Biochemist: Our target is the C-terminal part of the sporulation initiation factor Spo0A from Ruminococcus, and the binder is a 65-residue minibinder.

The target sequence is: MNNVVAIIVKTLLNLGIAPNTKGYHYLRDVIFMCVTSNEHITNFSKTLYAKLADKYQTSECSIERAVRHAIKSGWYRHNEELAEKIFMNTLQSTNDIPTNSVFISTVSEWIRINCADLL

The starting binder is: NKLTLDERHKAQYEAMVADKDGPEDFEEVMKALLAAADPPMTYEEFEKLSLEEQIELYIKMMKEV

Here is the predicted structure of the unmutated complex.
């Protein structure tokens, strides 16, 4: 089943991430790796960026910047109800845009927990 | 600022359709969504729908998160 990919795509679009950006593709791939892996994200966050850099033939720095841009660009157009469900402990401040690491880990964990029966 | 969720999803869809620099991204996104739809739908079948029907289906799929 391709349900995992569809859940990731729906979640990113609802969080305002534009699919015509490099950051969208990086986020989709890294979240897929996080959701389908049995390892904690903190154990392989450096490995994830290295894998993306190799796949897309670019630097980890470029990946980080593109991801940051995608998140910032869409943050104020997002589905507020979903964002509260996903980030409820990290979105208590009105102007906090999550960091790349917080965004990736929180979204991935939410998908693991709330969509486990679809995995 | 005061758009409903349905209106935001509609606007997002229309923006994806209008993006002349990203037709591959649109098709890739829609194939992924449609493959997971209940019932599943092929991209070819989706393309035969009217724009209004496409938007209604997109909004429905996006709410099922």
């Amino acid at each position: 089943m391709n349900n995992v990919v569809a859940i990731i795509v729906k979640t990113l679009l609802n969080l305002g991430i534009a699919p015509n950006t490099k950051g969208y593709h990086y986020l989709r791939d890294v979240i897929f790796m996080c959701v389908t892996s049995n390892e904690h994200i903190t154990n392989f966050s450096k490995t994830l960026y290295a894998k993306l850099a190799d796949k897309y033939q670019t630097s980890e720095c470029s990946i980080e910047r593109a991801v940051r841009h995608a998140i910032k660009s869409g943050w104020y157009r997002h589905n507020e109800e979903l964002a509260e469900k996903i980030f409820m402990n990290t979105l208590q401040s009105t102007n906090d845009i999550p960091t790349n690491s917080v965004f990736i880990s929180t979204v991935s964990e939410w998908i693991r927990i709330n969509c486990a029966d679809l995995l | 600022n005061k758009l409903t969720l349905d209106e935001r999803h509609k606007a997002q869809y229309e923006a994806m359709v209008a993006d002349k620099d990203g037709p591959e991204d649109f098709e890739e996104v829609m194939k992924a969504l449609l493959a997971a739809a209940d019932p599943p739908m092929t991209y070819e079948e989706f393309e035969k729908l009217s724009l209004e029907e496409q938007i209604e289906l997109y909004i429905k799929m996006m709410k099922e998160v």

What is the site like?

Structural biologist: It is mostly helical. The target offers nonpolar surface at Val5, Ala6, Val9, Leu13 and Pro19, alongside polar groups on Lys10, Asn14, Asn20, His25, Arg28 and Asn79. All the structures and outcomes we discuss are computed predictions, not measurements.

Biochemist: In the binder, does putting methionine in place of Leu5 and arginine in place of Met62 sacrifice binding strength?

Structural biologist: Yes, predicted strength falls. Met62, in the binder's fourth helix, lies against target Lys10, Leu13 and Asn14. Arginine hydrogen-bonds to Asn14 but packs only against Leu13. In the first helix, Met5 merely grazes target Asn79, where leucine rested. Either loss of packing could matter.

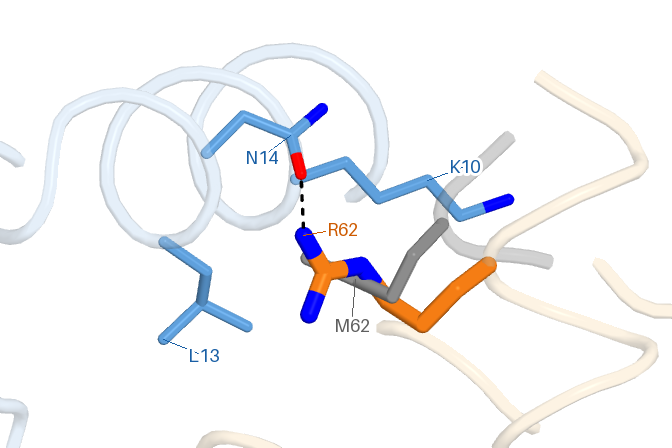
Arginine (orange, new) in place of binder Met62 (gray, old), with target Lys10, Leu13 and Asn14 (blue). Throughout, dashed lines are the polar contacts of just the one model drawn; the text follows the consensus of the predictions, so the two can differ.

Biochemist: Is isoleucine in place of Leu5, with leucine in place of Glu28, beneficial, detrimental or neutral?

Structural biologist: Detrimental, by prediction. Glu28, in the binder's second helix, forms a salt bridge with target Arg28, which uncharged leucine cannot replace. Ile5 also loses touch with target Asn79. Binder Asp25 picks up the bridge, apparently without making up the difference.

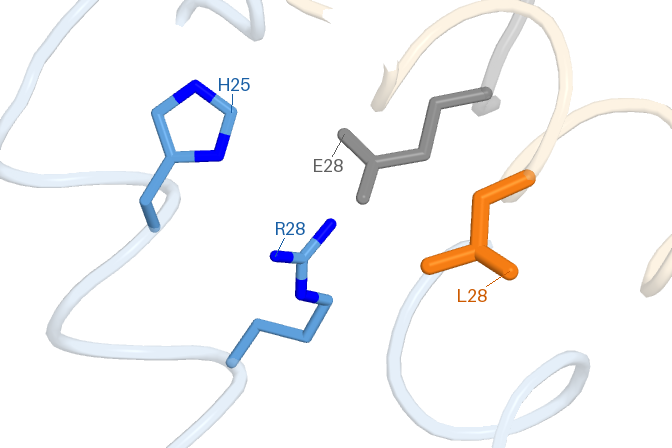
Leucine in place of binder Glu28, with target His25 and Arg28.

Biochemist: What do methionine in place of Asp25 and tryptophan in place of Met62 do to binding?

Structural biologist: They severely impair predicted binding. The binder cannot be placed reliably, so its new contacts are unknown. Methionine cannot reproduce aspartate's hydrogen bond to target His25, and tryptophan may be too bulky beside target Leu13.

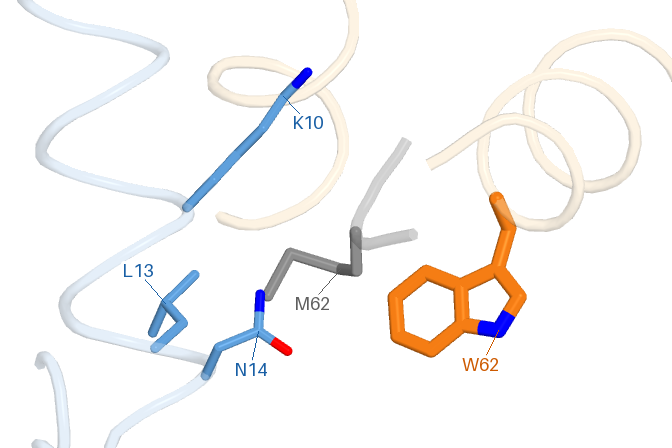
Tryptophan in place of binder Met62, laid onto the earlier design's pose, with target Lys10, Leu13 and Asn14.

Biochemist: Is arginine in place of Gln12, with glutamate in place of Ala32, a downgrade from the running best?

Structural biologist: Yes, a predicted downgrade. Binder Gln12 lies against target Leu13 and hydrogen-bonds to its backbone, whereas arginine makes only glancing contacts. Glu32 gains packing against target Val5 and a salt bridge to target Arg28, so losing the glutamine is the likelier cost.

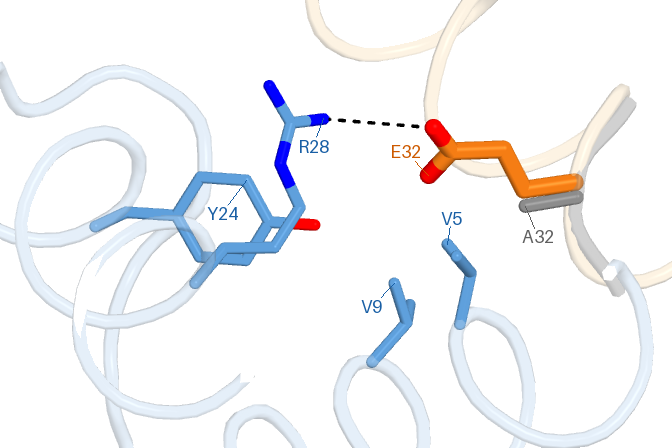
Glutamate in place of binder Ala32, with target Val5, Val9, Tyr24 and Arg28.

Biochemist: With glutamine in place of Leu5 and tyrosine in place of Met62, is the binder stronger or weaker?

Structural biologist: Much weaker, as modelled, with no trustworthy placement to inspect. A rigid ring may fit poorly where flexible methionine follows the target's surface, though the mutation beside target Asn79 could contribute.

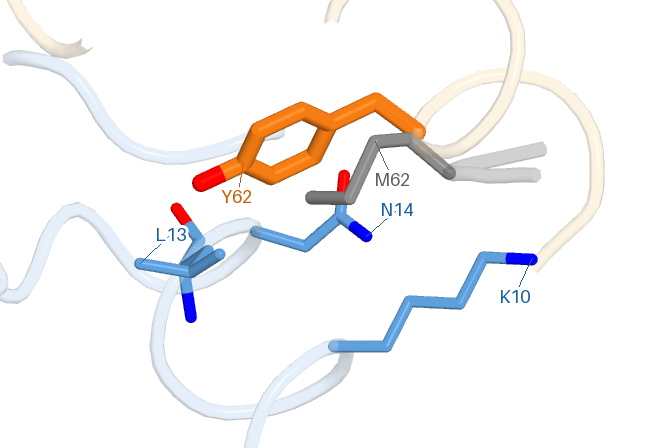
Tyrosine in place of binder Met62, with target Lys10, Leu13 and Asn14.

Biochemist: Do methionine in place of Leu33 and histidine in place of Ala36 cost binding strength?

Structural biologist: Yes, they are predicted to. Met33 keeps leucine's contacts with target Val9 and Lys10, and His36 adds a hydrogen bond to target Asn3. However, binder Asp25 and Val29 come away from target Pro19, and binder Met61 loses its backbone hydrogen bond to Lys10. The local gain seems outweighed by losses elsewhere.

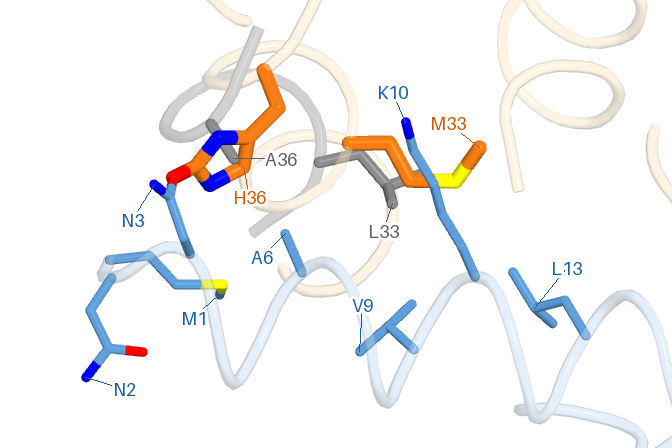
Histidine in place of binder Ala36 and methionine in place of Leu33, with target Asn3, Ala6, Val9 and Lys10.

Biochemist: How would you label leucine in place of Val29 with glutamate in place of Ala32?

Structural biologist: Neutral, in the prediction. Position 29 trades target Pro19 for Val9, and Glu32 reaches target Val5. Binder Arg8 gains a salt bridge to target Glu80, while binder Ala36 leaves target Asn3. Such exchanges may cancel out, and the starting design remains the running best.

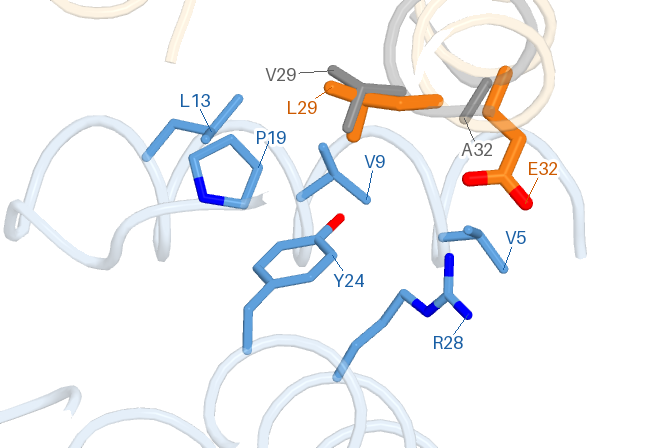
Leucine in place of binder Val29 and glutamate in place of Ala32, with target Val5, Val9, Pro19 and Arg28.

Biochemist: Explain what isoleucine in place of both Ala32 and Leu33 does.

Structural biologist: It enhances predicted binding. Alanine scarcely reaches target Val5, Ala6 and Val9, whereas Ile32 covers them, plausibly burying more nonpolar surface. Ile33 retains target Val9 and Lys10, and binder Arg8 pairs with target Glu80. Neither mutation is tested alone, and both enter the running best.

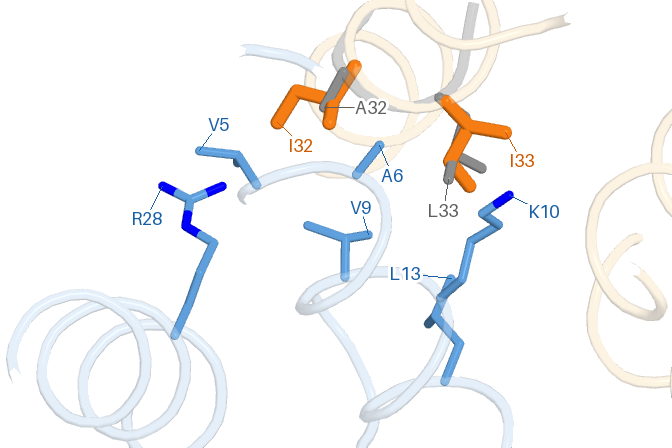
Isoleucine in place of binder Ala32 and Leu33, with target Val5, Ala6, Val9 and Lys10.

Biochemist: Should tyrosine in place of His9, with histidine in place of Phe26, count as a downgrade?

Structural biologist: No, it is predicted to be a lateral move, and is not kept. His9 only brushes target Asn14 and Asn79, while the longer tyrosine hydrogen-bonds to both. Binder Gln12 loses its packing against target Leu13, perhaps offsetting that. Neither residue at 26 makes lasting contact.

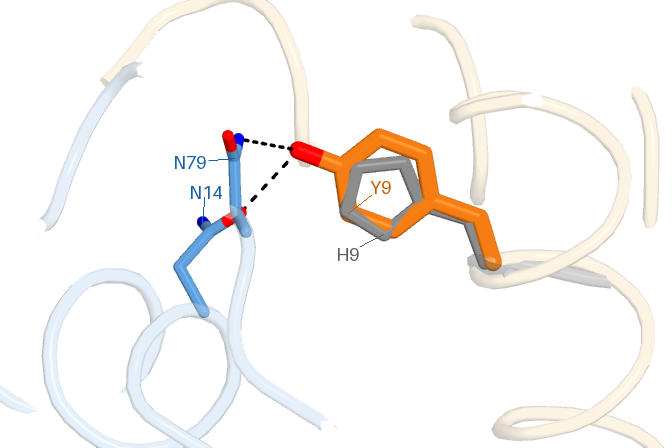
Tyrosine in place of binder His9, with target Asn14 and Asn79.

Biochemist: Would histidine in place of Phe26 and arginine in place of Lys31 make a stronger or weaker binder?

Structural biologist: Neither, as computed binding is comparable. These second-helix positions do not steadily engage the target before or after, and the running best stands.

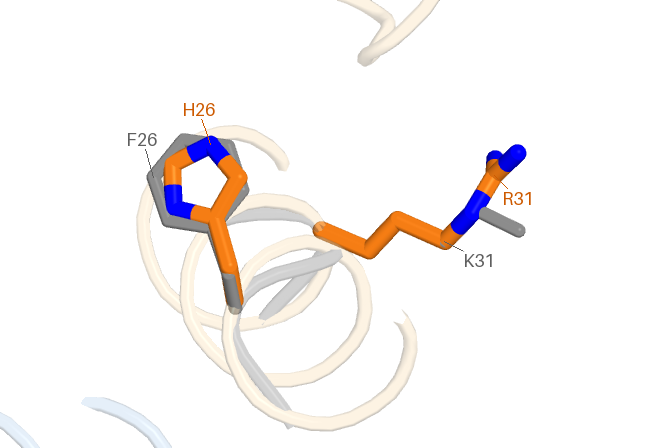
Histidine in place of binder Phe26 and arginine in place of Lys31, with no target residue near enough to draw.

Biochemist: Does glycine in place of both Met61 and Val65 sacrifice strength?

Structural biologist: Yes, the predicted loss is large. The binder's terminal Val65 nestles against target Lys10, Thr11 and Trp110, and Met61's backbone hydrogen-bonds to Lys10. The glycines hardly reach that lysine, the binder shifts, and its links to target His25 and Glu80 break. Glycine removes side-chain packing and may also loosen the helix end.

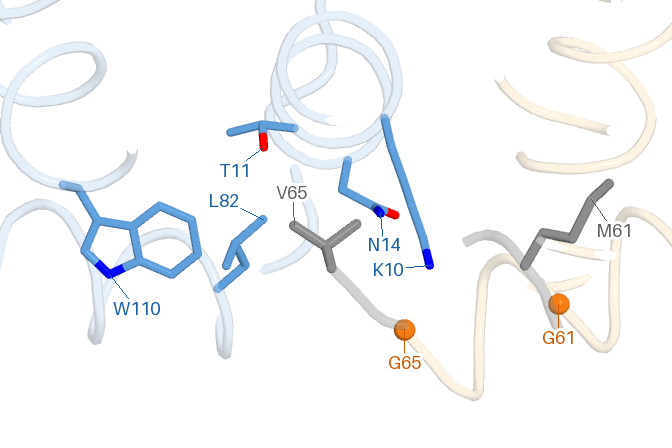
Glycine in place of binder Met61 and Val65, with target Lys10, Thr11, Leu82 and Trp110.

Biochemist: Which label fits isoleucine in place of Gln12 with leucine in place of Ile33?

Structural biologist: Detrimental, as modelled. The restored leucine still meets target Val9 and Lys10, but isoleucine's side chain cannot donate glutamine's hydrogen bond to the backbone of target Leu13. The salt bridge to target Glu80 also disappears. Both mutations may contribute.

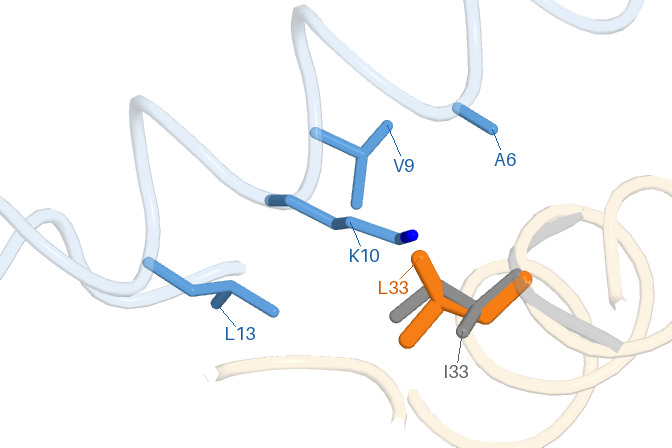
Leucine in place of binder Ile33, with target Ala6, Val9, Lys10 and Leu13.

Biochemist: What happens to binding with aspartate in place of Gln12 and phenylalanine in place of Asp25?

Structural biologist: It is predicted to suffer greatly, and no dependable arrangement emerges. The original side chains hydrogen-bond to the target's Leu13 backbone and His25, respectively. Neither replacement suits that job, which may explain the result.

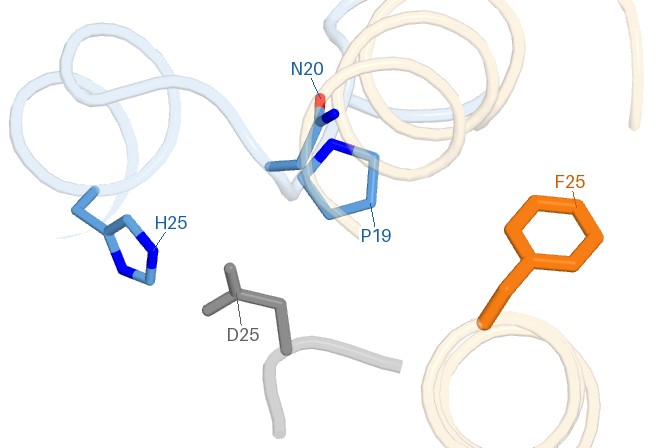
Phenylalanine in place of binder Asp25, laid onto the earlier design's pose, with target Pro19, Asn20 and His25.

Biochemist: Is the variant with histidine in place of Arg8 and asparagine in place of Met62 a step down?

Structural biologist: Yes, an expected downgrade. Arg8 bonds to the backbone of target His78 and pairs with target Glu80. Shorter, mostly uncharged histidine makes only a hydrogen bond to target Arg77's backbone. Small, polar Asn62 just skims the surface methionine covered.

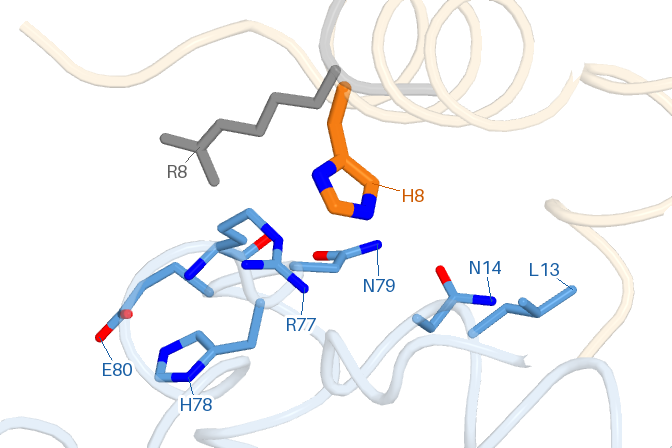
Histidine in place of binder Arg8, with target Arg77, His78, Asn79 and Glu80.

Biochemist: Stronger or weaker with leucine in place of Ile32 and glutamine in place of Glu64?

Structural biologist: Weaker, by prediction. Leu32 keeps target Val5 but loses Ala6 and Val9, and binder Met62 loses packing against target Asn14. Position 64 only grazes target Lys10 either way. This suggests that shape matters at 32, since leucine and isoleucine are similarly hydrophobic.

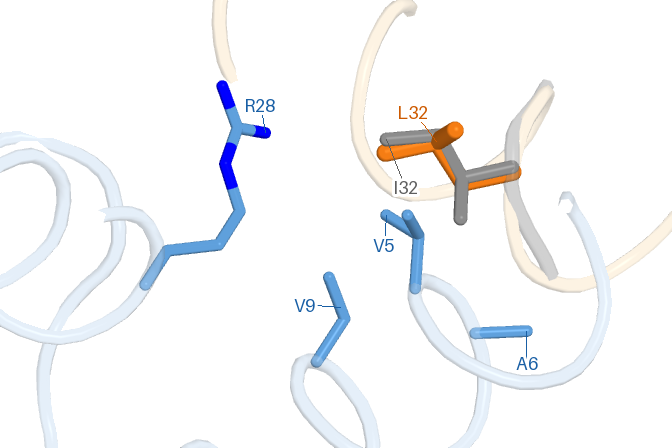
Leucine in place of binder Ile32, with target Val5, Ala6, Val9 and Arg28.

Biochemist: Is strength sacrificed with tyrosine in place of His9 and alanine in place of Pro23?

Structural biologist: No, predicted strength improves, and both join the running best. Tyrosine again turns histidine's marginal contacts into hydrogen bonds with target Asn14 and Asn79. Position 23, in the binder's second helix, has no stable target contact either way. The same tyrosine gave no gain alongside His26, and the contacts do not explain the difference, so credit goes to the pair.

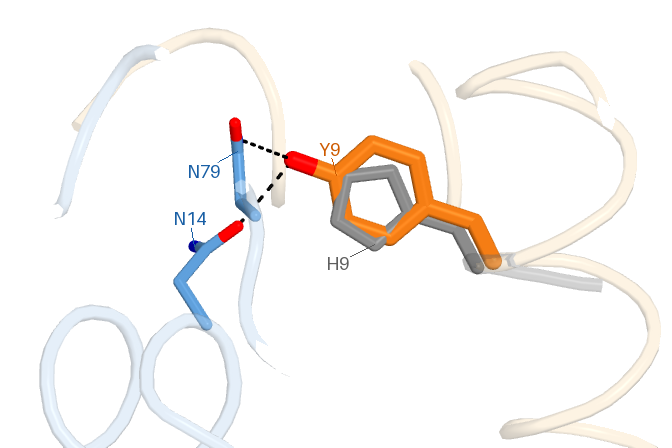
Tyrosine in place of binder His9, with target Asn14 and Asn79.

Biochemist: Is histidine in place of Phe26, with phenylalanine in place of Tyr43, beneficial, detrimental or neutral?

Structural biologist: Neutral, as computed, so neither is kept. His26 now touches target Pro19, but binder Met16 loses that contact and binder Met62 lets go of target Asn14. Position 43, in the third helix, stays out of the interface.

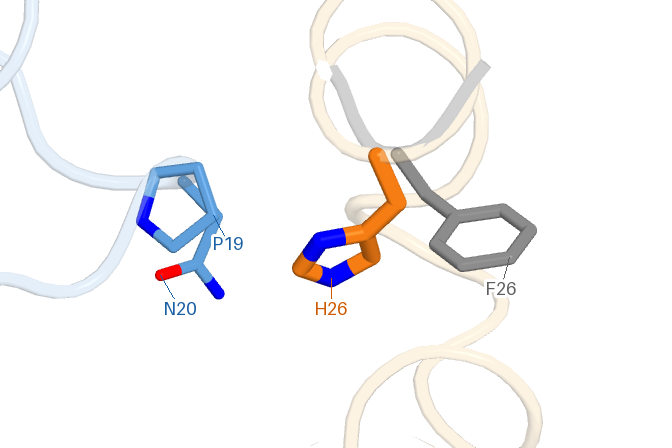
Histidine in place of binder Phe26, with target Pro19 and Asn20.

Biochemist: Which design is best overall?

Structural biologist: The one with tyrosine in place of His9, alanine in place of Pro23, and isoleucine in place of both Ala32 and Leu33. It is predicted to bind far better than the start, with a confidently modelled interface.

Its sequence is: NKLTLDERYKAQYEAMVADKDGAEDFEEVMKIILAAADPPMTYEEFEKLSLEEQIELYIKMMKEV

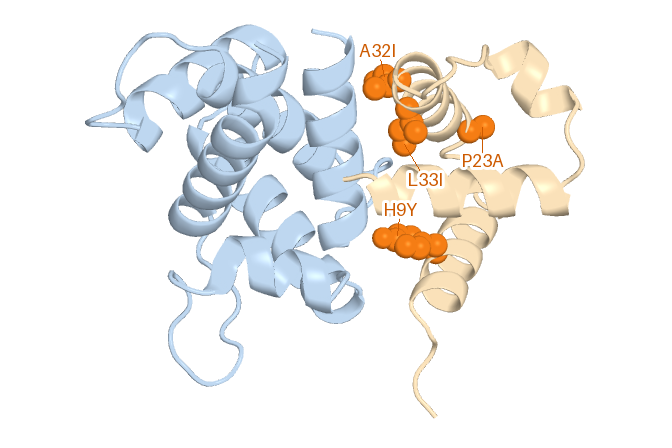
The final complex, with the target pale blue, the binder pale orange and side chains that differ from the start as orange spheres.

Biochemist: So what does this target want from a binder?

Structural biologist: Mutations came in pairs, so individual preferences are inferences. The predictions favor isoleucines at binder positions 32 and 33 against the target's Val5, Ala6, Val9 and Lys10. They also favor keeping flexible methionine at 62 beside target Leu13 and valine at 65 beside target Trp110, with binder Met16 and Val29 covering target Pro19.

Around that packing, they favor matched polar groups on the binder: Arg8 for target Glu80, Glu28 for target Arg28, Gln12 for target Leu13's backbone, and Asp25 for target His25. Tyr9, accompanied by Ala23, suits target Asn14 and Asn79. They disfavor aromatic or polar replacements at 62, glycines at 61 and 65, giving up glutamine at 12, and nonpolar replacements for the acids at 25 and 28.